# Side-chain replacements in an antibody Fv against a DUF6848 protein

The target is a DUF6848 domain-containing protein from Nitratidesulfovibrio, possibly a single domain of it.

Target sequence: MSTTPKHSDDDTSTPETGGYATFEHSWTDRWADTEVSVSYRFRRPTPTHIKRMQATAHRNPAQAARALILDVIHPDDRATFQSDAETYPGIVTTMSAALIKAVGLGDLGN

Starting Fv, numbered sequentially along each chain: VH: EVQLEQSGAELMKPGASVKISCKATGYTITSHYLEWIKQRPGHSLEWIGEIFAKLDVEYYNEKVKGKVTFTADASSNTAYMQLSSLTSEDSAVYYCARYADWEYYWGQGTTLTVSS VL: DIELTQSPATLSVTPGDSVSLSCRASQSIDKYLHWYQQKSHESPRLLIKYASTLVSGIPSRFSGSGSGTDFTLSINSVETEDFGVYFCQQDYDAPLTFGGGTKLDIK

Computed backbone of the complex, before any changes:
């Protein structure tokens, strides 16, 4: 349903002193007729993380987005994300967009 | 334990090419960003660029455009930086460094000396 | 490119002194600044990340402060093992850049 991160009262941290925020996404897989849900923990992307992705996206947008995700994902969620992305490649775009939006890039004034 | 072990010192002539290696233990080198940094004697550190080899994502400092090429070999867990058309300005210590979990893990450095 | 200007270039002190090293950025980099120590013939050692977060295993006599353009590394009661060169590095925008360094010498 939602890719918006859950807010925490102590979500004021720097990347290494703060916690992970949980990003959830669910949809219906119409070919399997099943409800699918994914949940991953990410640390806050730094400006450098975003600049890296933007600088390399022209060559391969999907791989640039995947590199961003793998750079900030919780170590315990990394293998699960990679497996899920093999089955559902669209989550790469969904999660990278959610991360970018969560740090204030994209939708000004929304 | 994460460790980065670099190839030994190189003495090269102007105009040659050299390939410096960076072998990782404790993690898969191609599955994370790897940074390359230059330091001339008595000078500060200079960022050369970075590679995420598994995803074919590379970013070079504009100052080294056309001079430097990054590669990696997953089977040996080793990354490489090739410098071409060497000049005396390429004489420096070169570091590889892993960036992961908001930390940098540095190799021991490779000294390159370019002299006629 | 974001330029980092460190001062002083050299600082001569006696063990036991407390010191402050300055790093100034050419534009705001928020708190995306790191401090390194480099001793002769060694690779850099990360001391402080994100302006003020002490790296695990670094002695508590080291501390960092600042945000925006002005940053300070402080060493309370310098020990003989602290002599060397200190660099700041920004992680706000590419290319990643380093300051020119401050050499901490024994008086």
């Amino acid at each position: 349903m939602s890719t918006t991160p859950k807010h925490s009262d102590d979500d004021t941290s720097t990347p290494e002193t703060g916690g992970y925020a949980t990003f959830e996404h669910s949809w219906t897989d119409r070919w399997a007729d099943t409800e699918v849900s994914v949940s991953y923990r990410f640390r806050r992307p730094t400006p450098t993380h975003i600049k890296r992705m933007q600088a390399t996206a022209h060559r391969n947008p999907a791989q640039a987005a995947r590199a961003l995700i793998l750079d900030v994902i919780h170590p315990d969620d990394r293998a699960t994300f990679q497996s899920d992305a093999e089955t559902y490649p669209g989550i790469v775009t969904t999660m990278s967009a959610a991360l970018i939006k969560a740090v204030g890039l994209g939708d000004l004034g929304n | 334990e994460v460790q980065l072990e670099q190839s030994g010192a190189e003495l090269m002539k102007p105009g040659a090419s050299v390939k410096i290696s960076c072998k990782a233990t404790g993690y898969t080198i191609t599955s994370h960003y790897l940074e390359w940094i230059k330091q001339r004697p008595g000078h500060s550190l200079e960022w050369i660029g970075e590679i995420f080899a598994k995803l074919d994502v590379e970013y070079y400092n504009e100052k080294v455009k056309g001079k430097v090429t990054f590669t990696a070999d997953a089977s040996s867990n080793t990354a490489y930086m090739q410098l071409s058309s060497l000049t005396s300005e390429d004489s420096a210590v070169y570091y590889c460094a892993r960036y992961a979990d908001w930390e940098y893990y540095w190799g021991q450095g490779t000294t390159l000396t370019v002299s006629s | 490119d974001i330029e980092l200007t460190q001062s002083p270039a050299t600082l001569s002190v006696t063990p036991g002194d407390s010191v402050s090293l300055s790093c100034r950025a050419s534009q705001s980099i928020d708190k995306y600044l790191h401090w390194y120590q480099q001793k002769s013939h060694e690779s850099p050692r990360l001391l402080i990340k994100y302006a003020s977060t002490l790296v695990s295993g670094i002695p508590s006599r080291f501390s960092g402060s600042g945000s925006g353009t002005d940053f300070t590394l402080s060493i309370n009661s310098v020990e003989t093992e602290d002599f060397g060169v200190y660099f700041c590095q920004q992680d706000y925008d590419a290319p990643l850049t380093f300051g020119g360094g401050t050499k901490l010498d024994i008086k």

All structures and binding effects described here are predicted by computation, not measured.

## Trial 1: heavy-chain Asp56Trp/Trp102Leu

With Asp56Trp/Trp102Leu, affinity will probably fall below that of the reference, the best design so far and for now the starting Fv. In the reference, heavy-chain Asp56 forms a salt bridge with target Arg59, and Trp102 lies against target Pro15, Arg43, His49 and Val72. The replacements remove a charge and a broad ring, but the variant has no reliable pose to show which matters.

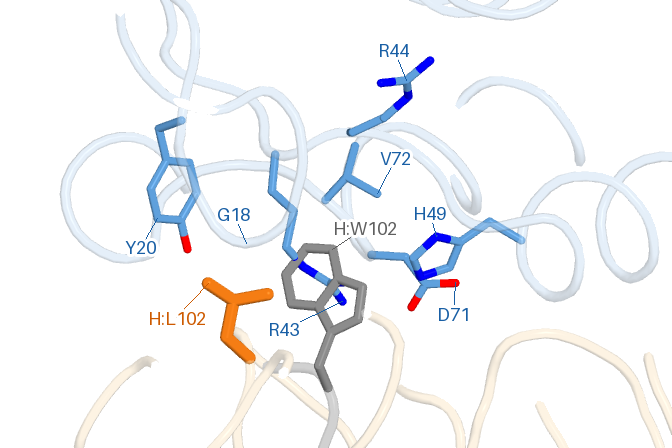
Heavy-chain Trp102Leu near target Arg43, His49 and Val72, with the old side chain gray, the new one orange and target residues blue. Here and below, any dashes link polar atoms that lie close in one sampled model; the text goes by what most predictions agree on, which may be fewer bonds.

## Trial 2: light-chain Asp91Ile/Tyr92Asp

The prediction for Asp91Ile/Tyr92Asp is weakened binding. Both original residues hydrogen-bond to target Thr48, and Tyr92 also rests on target Pro47. Isoleucine has no polar side-chain group and aspartate no ring, which may unsettle this loop, although the variant's placement is uncertain.

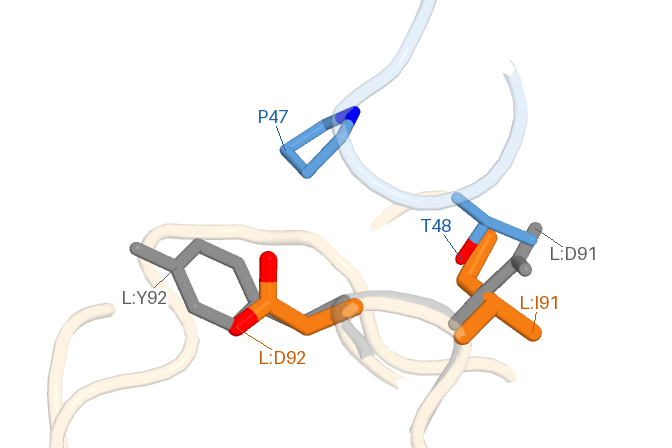
Light-chain Asp91Ile/Tyr92Asp, laid onto the reference pose beside target Pro47 and Thr48.

## Trial 3: heavy-chain Tyr33Glu and light-chain Tyr92Phe

Predicted binding strength for Tyr33Glu/Tyr92Phe is lower than for the reference. Heavy-chain Tyr33 touches target Ala67 and Asp71, so glutamate could bring like charges together. Light-chain Phe92 keeps the ring that meets target Pro47, making it chemically the milder change. No dependable pose emerges to test this reading.

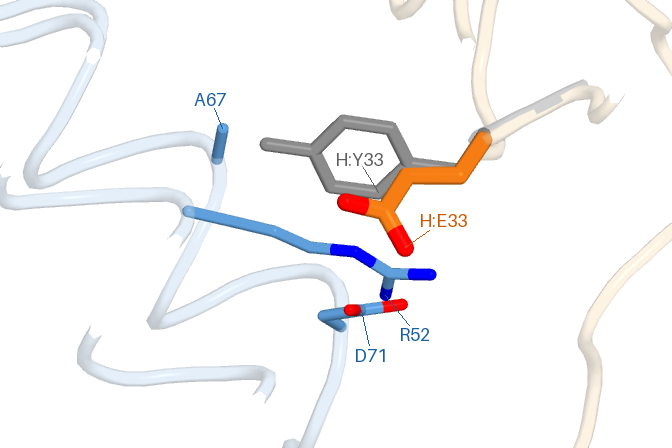
Heavy-chain Tyr33Glu, laid onto the reference pose near target Arg52, Ala67 and Asp71.

## Trial 4: light-chain Asp91Gly/Asp93Gly

The Asp91Gly/Asp93Gly binder is expected to underperform the reference. Light-chain Asp91 bonds to target Thr48, and Asp93 lies against target Lys51. Glycines remove both carboxylates and may make the loop too flexible; the model cannot settle on a bound arrangement.

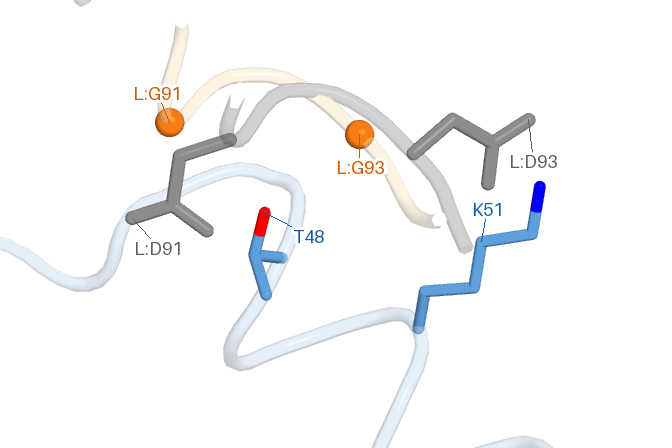
Light-chain Asp91Gly/Asp93Gly with target Thr48 and Lys51.

## Trial 5: heavy-chain Leu55Thr and light-chain Lys49Glu

Carrying Leu55Thr/Lys49Glu, the binder is predicted to bind less readily. Heavy-chain Leu55 covers target Gln63, Arg66 and Ala67, and light-chain Lys49 touches target Glu16. Threonine offers less nonpolar surface, while glutamate could repel target Glu16. With the pose unresolved, either explanation is possible.

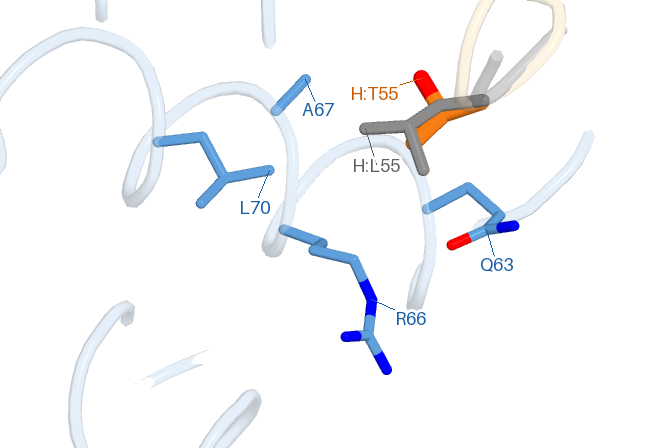
Heavy-chain Leu55Thr, laid onto the reference pose near target Gln63, Arg66 and Ala67.

## Trial 6: light-chain Tyr32Phe/Asp93Pro

With Tyr32Phe/Asp93Pro, affinity will probably decrease. Light-chain Tyr32 sits against target Thr46 and Pro47, and Asp93 against target Lys51. Phenylalanine drops only a hydroxyl, whereas proline removes a charge and a backbone NH and restricts the loop. Proline is the likelier culprit, but no trustworthy pose supports that inference.

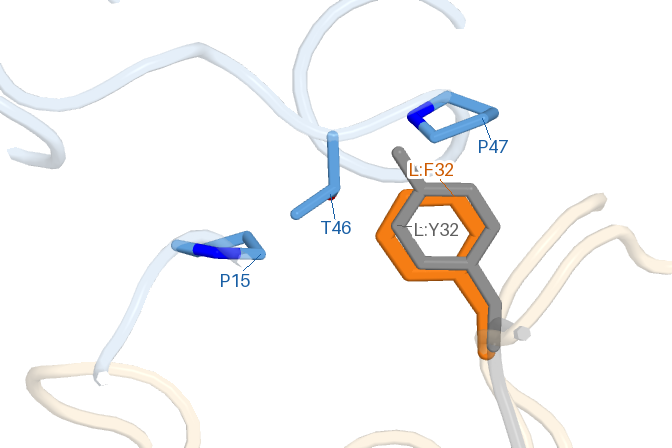
Light-chain Tyr32Phe, laid onto the reference pose near target Pro15, Thr46 and Pro47.

## Trial 7: heavy-chain Leu55Ile and light-chain Asp93Glu

The computed verdict on Leu55Ile/Asp93Glu is weaker binding. Isoleucine shifts the branch point of the side chain facing target Gln63, Arg66 and Ala67, and glutamate lengthens the acid beside target Lys51. Both changes are conservative and the variant cannot be placed reliably, so contacts do not explain the loss.

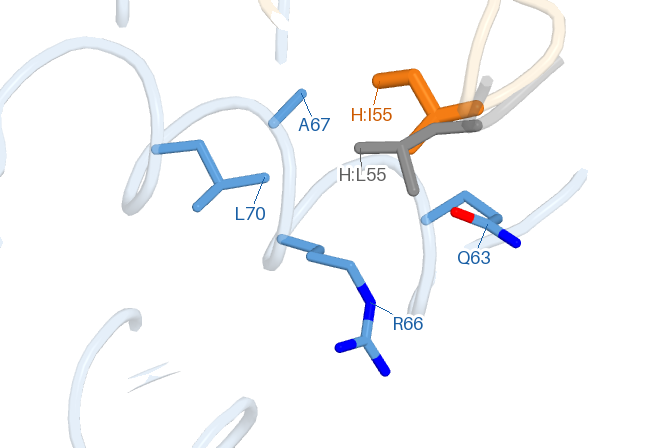
Heavy-chain Leu55Ile with target Gln63, Arg66, Ala67 and Leu70.

## Trial 8: heavy-chain Tyr33Trp/Tyr59Ser

Modelled binding for Tyr33Trp/Tyr59Ser is stronger than for the reference. The pose shifts: where heavy-chain Tyr33 met target Ala67 and Asp71, Trp33 lies on target Arg52 and Thr56. Ser59 gives up the tyrosine's contact with target Ala55. Heavy-chain Leu55 gains target Thr56 and Asn60, while Ser31 and His32 leave target Arg78.

An indole suits an arginine neighbour, though the smaller serine may also permit the shift. Both replacements enter the reference.

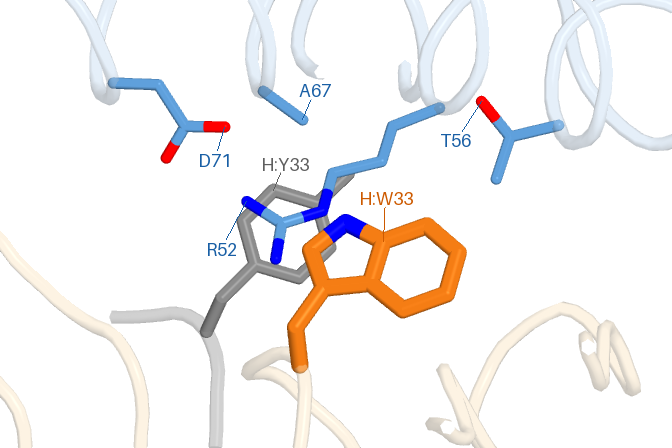
Heavy-chain Tyr33Trp with target Arg52, Thr56, Ala67 and Asp71.

## Trial 9: heavy-chain Asp56Ser and light-chain Asp30Gln

The Asp56Ser/Asp30Gln binder is expected to perform like the reference, which stays in place. Heavy-chain Ser56 loses the salt bridge to target Arg59 but keeps the backbone hydrogen bond. Light-chain Gln30 grazes target Arg44, where aspartate had no stable partner. The salt bridge therefore appears dispensable.

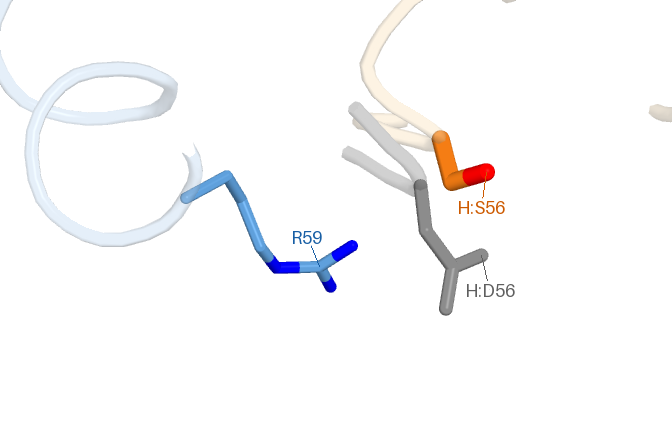
Heavy-chain Asp56Ser with target Arg59.

## Trial 10: heavy-chain Trp33Glu/Tyr99His

With Trp33Glu/Tyr99His, the binder is predicted to engage the target less readily. Both original rings lie against target Arg52, and the variant has no well-defined pose. Glutamate might seem a natural partner for arginine, but this site may need aromatic surface more than another acid.

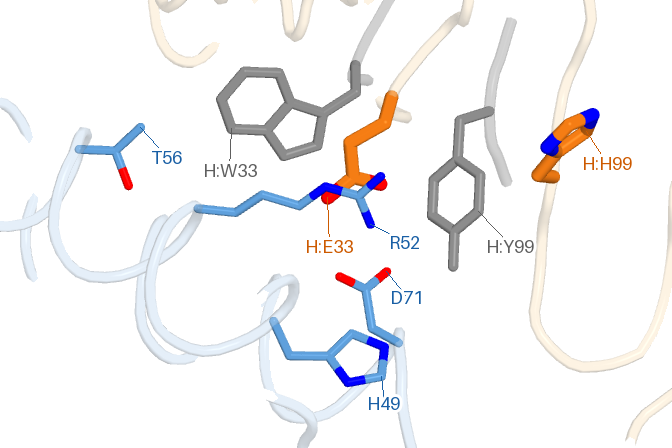
Heavy-chain Trp33Glu/Tyr99His with target His49, Arg52, Thr56 and Asp71.

## Trial 11: heavy-chain Trp102Asn and light-chain Asp91Leu

With Trp102Asn/Asp91Leu, affinity will probably stay about the same. Heavy-chain Trp102 covers target Arg43, His49, Asp71 and Val72, whereas asparagine only brushes target Tyr20 and Pro75. Light-chain Leu91 loses the hydrogen bond to target Thr48. The contacts do not explain this tolerance, but neither original side chain seems essential here. The reference is kept.

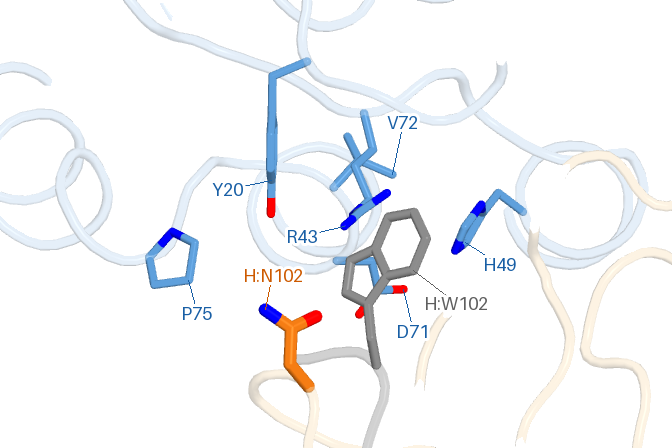
Heavy-chain Trp102Asn with target Tyr20, Arg43, His49, Val72 and Pro75.

## Trial 12: heavy-chain Tyr99Lys and light-chain Asp91Glu

The prediction for Tyr99Lys/Asp91Glu is reduced binding. Heavy-chain Lys99 loses the tyrosine's contact with target Arg52, and light-chain Glu91 only skims target Thr46 and Thr48. Leu91 lost the same hydrogen bond without evident cost, so suspicion falls on exchanging a ring for a positive charge near target Arg52.

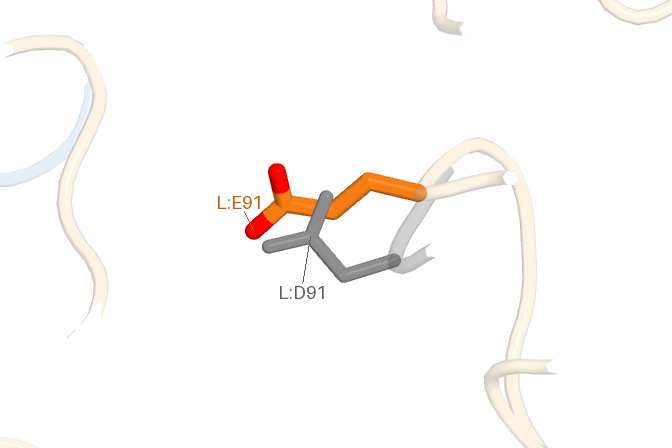
Light-chain Asp91Glu, with no target residue near enough to be drawn.

## Trial 13: heavy-chain Asp101Asn and light-chain Tyr32Asn

Computed binding strength for Asp101Asn/Tyr32Asn exceeds that of the reference. Heavy-chain residue 101 trades a salt bridge with target Arg78 for hydrogen bonds to the backbone of target Asp71 and Ile73. An amide can donate to backbone carbonyls, as a carboxylate cannot. Light-chain Asn32 loses the tyrosine's bond to the target Arg44 backbone and only grazes target Thr46. The pair is carried forward, with the credit undivided.

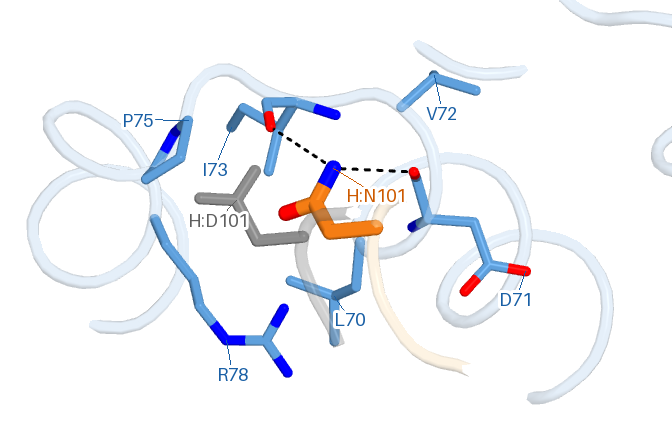
Heavy-chain Asp101Asn with target Asp71, Ile73 and Arg78.

## Trial 14: heavy-chain Leu55Ile and light-chain Ala94Asn

The Leu55Ile/Ala94Asn binder is expected to match the reference and is not adopted. Heavy-chain Ile55 still covers target Thr56 and Gln63, now reaching target Asn60 and bonding through backbone to target Arg59. Light-chain Asn94 adds hydrogen bonding and packing at target Thr48, but Asp91 loses its bond there. These changes may cancel.

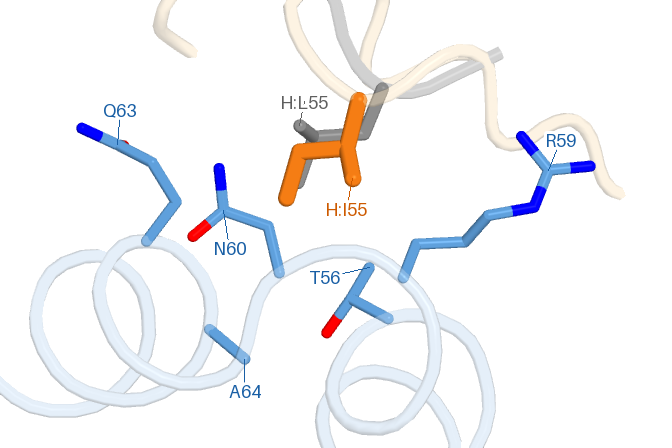
Heavy-chain Leu55Ile with target Thr56, Arg59, Asn60 and Gln63.

## Trial 15: heavy-chain Asn101Asp and light-chain Ala94Ile

With Asn101Asp/Ala94Ile, the binder is predicted to bind much as before, so the reference stands. Heavy-chain Asp101 returns from the target backbone to target Arg78, while Tyr99 loses target His49 and Arg52, and Trp102 loses His49. Light-chain Ile94 keeps its backbone bond to target Thr48 and adds packing against that residue and target Lys51. A gain in one chain may offset a loss in the other.

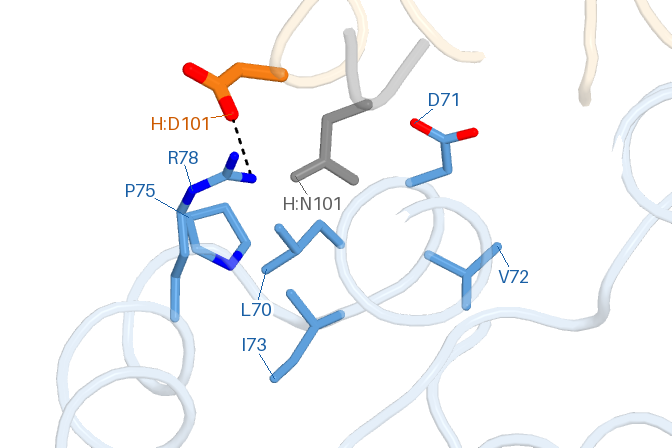
Heavy-chain Asn101Asp with target Asp71, Ile73 and Arg78.

## Trial 16: heavy-chain Ser31Asp and light-chain Ala94Ile

With Ser31Asp/Ala94Ile, affinity will probably increase. Light-chain Ile94 again reaches target Lys51, whose long aliphatic stem suits a nonpolar neighbour, and heavy-chain Val57 gains contact with target Arg59. Neither serine nor aspartate at heavy-chain 31 holds a steady contact. Isoleucine offers the more direct explanation, though the added acid could act at a distance. Both join the reference.

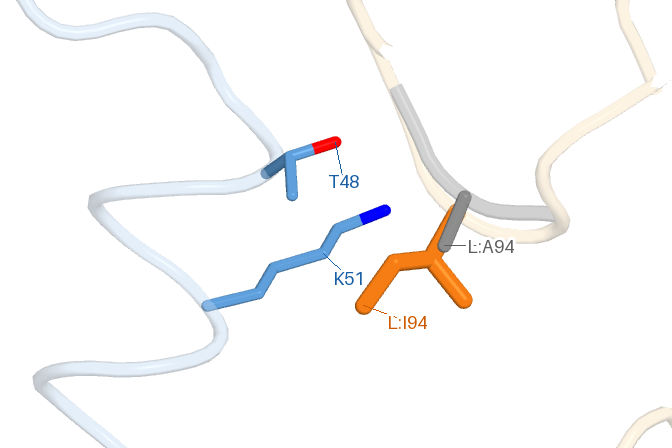
Light-chain Ala94Ile with target Thr48 and Lys51.

## Trial 17: light-chain Tyr92Ser/Ile94Val

The computed verdict on Tyr92Ser/Ile94Val is little change, and the reference is retained. Light-chain Ser92 loses target Thr46 and Pro47, and Val94 no longer reaches target Lys51. Both keep their backbone hydrogen bonds to target Thr48, suggesting that this loop depends more on its main chain than on side-chain bulk.

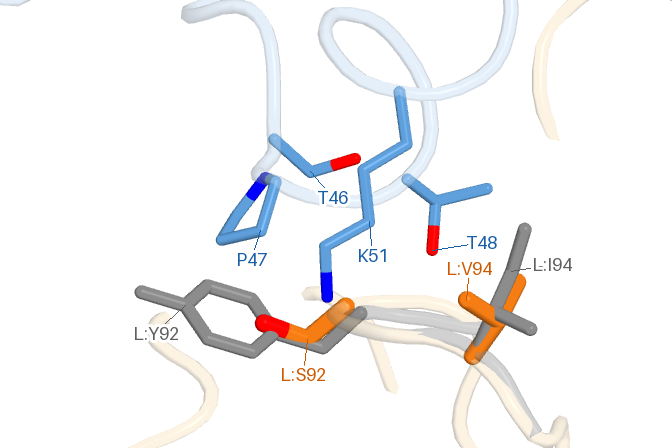
Light-chain Tyr92Ser/Ile94Val with target Thr46, Pro47, Thr48 and Lys51.

## Trial 18: heavy-chain Phe52Asn/Trp102Arg

Predicted binding for Phe52Asn/Trp102Arg is far weaker than for the reference. Heavy-chain Asn52 loses a marginal contact with target Thr56, and Arg102 puts a positive charge beside target Arg43. The pose shifts, parting heavy-chain Trp33 from target Thr56 and Leu55 from target Arg59, although Asp56 regains its salt bridge. Since neutral Asn102 was tolerated, repulsion is a plausible cause, but Phe52Asn may contribute.

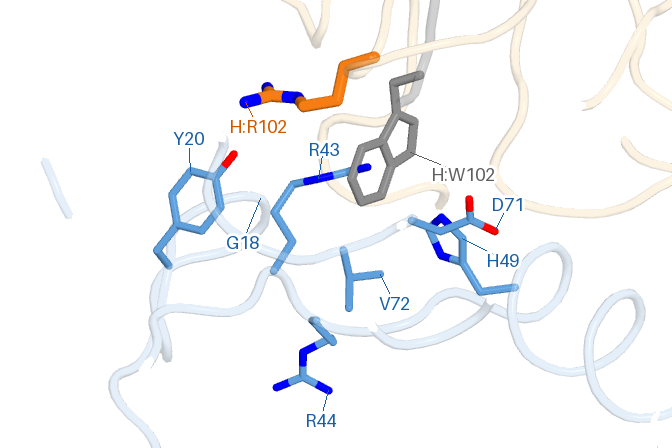
Heavy-chain Trp102Arg with target Arg43, His49 and Val72.

## The resulting design

The best design comes from trial 16 and carries heavy-chain Ser31Asp/Tyr33Trp/Tyr59Ser/Asp101Asn and light-chain Tyr32Asn/Ala94Ile. It is predicted to bind far better than the starting Fv, with a confidently modelled interface.

Final sequence: VH: EVQLEQSGAELMKPGASVKISCKATGYTITDHWLEWIKQRPGHSLEWIGEIFAKLDVESYNEKVKGKVTFTADASSNTAYMQLSSLTSEDSAVYYCARYANWEYYWGQGTTLTVSS VL: DIELTQSPATLSVTPGDSVSLSCRASQSIDKNLHWYQQKSHESPRLLIKYASTLVSGIPSRFSGSGSGTDFTLSINSVETEDFGVYFCQQDYDIPLTFGGGTKLDIK

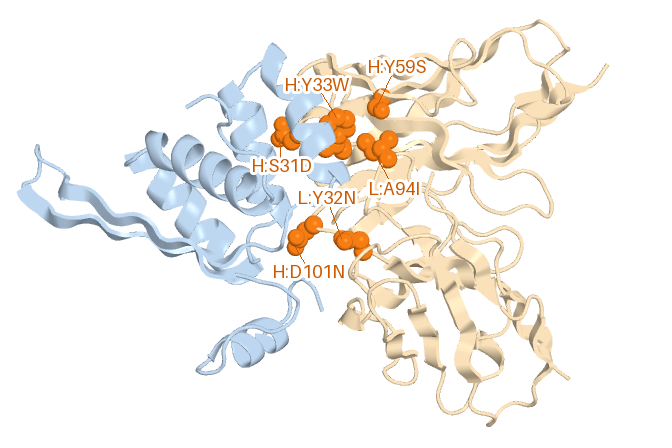
The final complex, target pale blue and binder pale orange, with side chains that differ from the start as orange spheres.

## What the target wants from a binder

Around target Arg52, the predictions favor aromatic rings at heavy-chain 33 and 99, with tryptophan at 33, and salt bridges from heavy-chain Glu35 and Glu50, which were never varied. Nonpolar residues at heavy-chain 55 and 57 cover target Thr56 and Arg59, while heavy-chain 56 seems to need no charge.

At target Thr48, they favor backbone hydrogen bonds from the light-chain 91–94 loop, with Asp93 and Ile94 facing target Lys51. Heavy-chain 101 appears suited to an amide, and 102 to a neutral side chain.

The designs predicted to bind worse suggest avoiding glutamate at heavy-chain 33, positive charges at heavy-chain 99 and 102, and glycine or proline at light-chain 93. Every replacement was tested in a pair, so these single-position preferences remain inferences.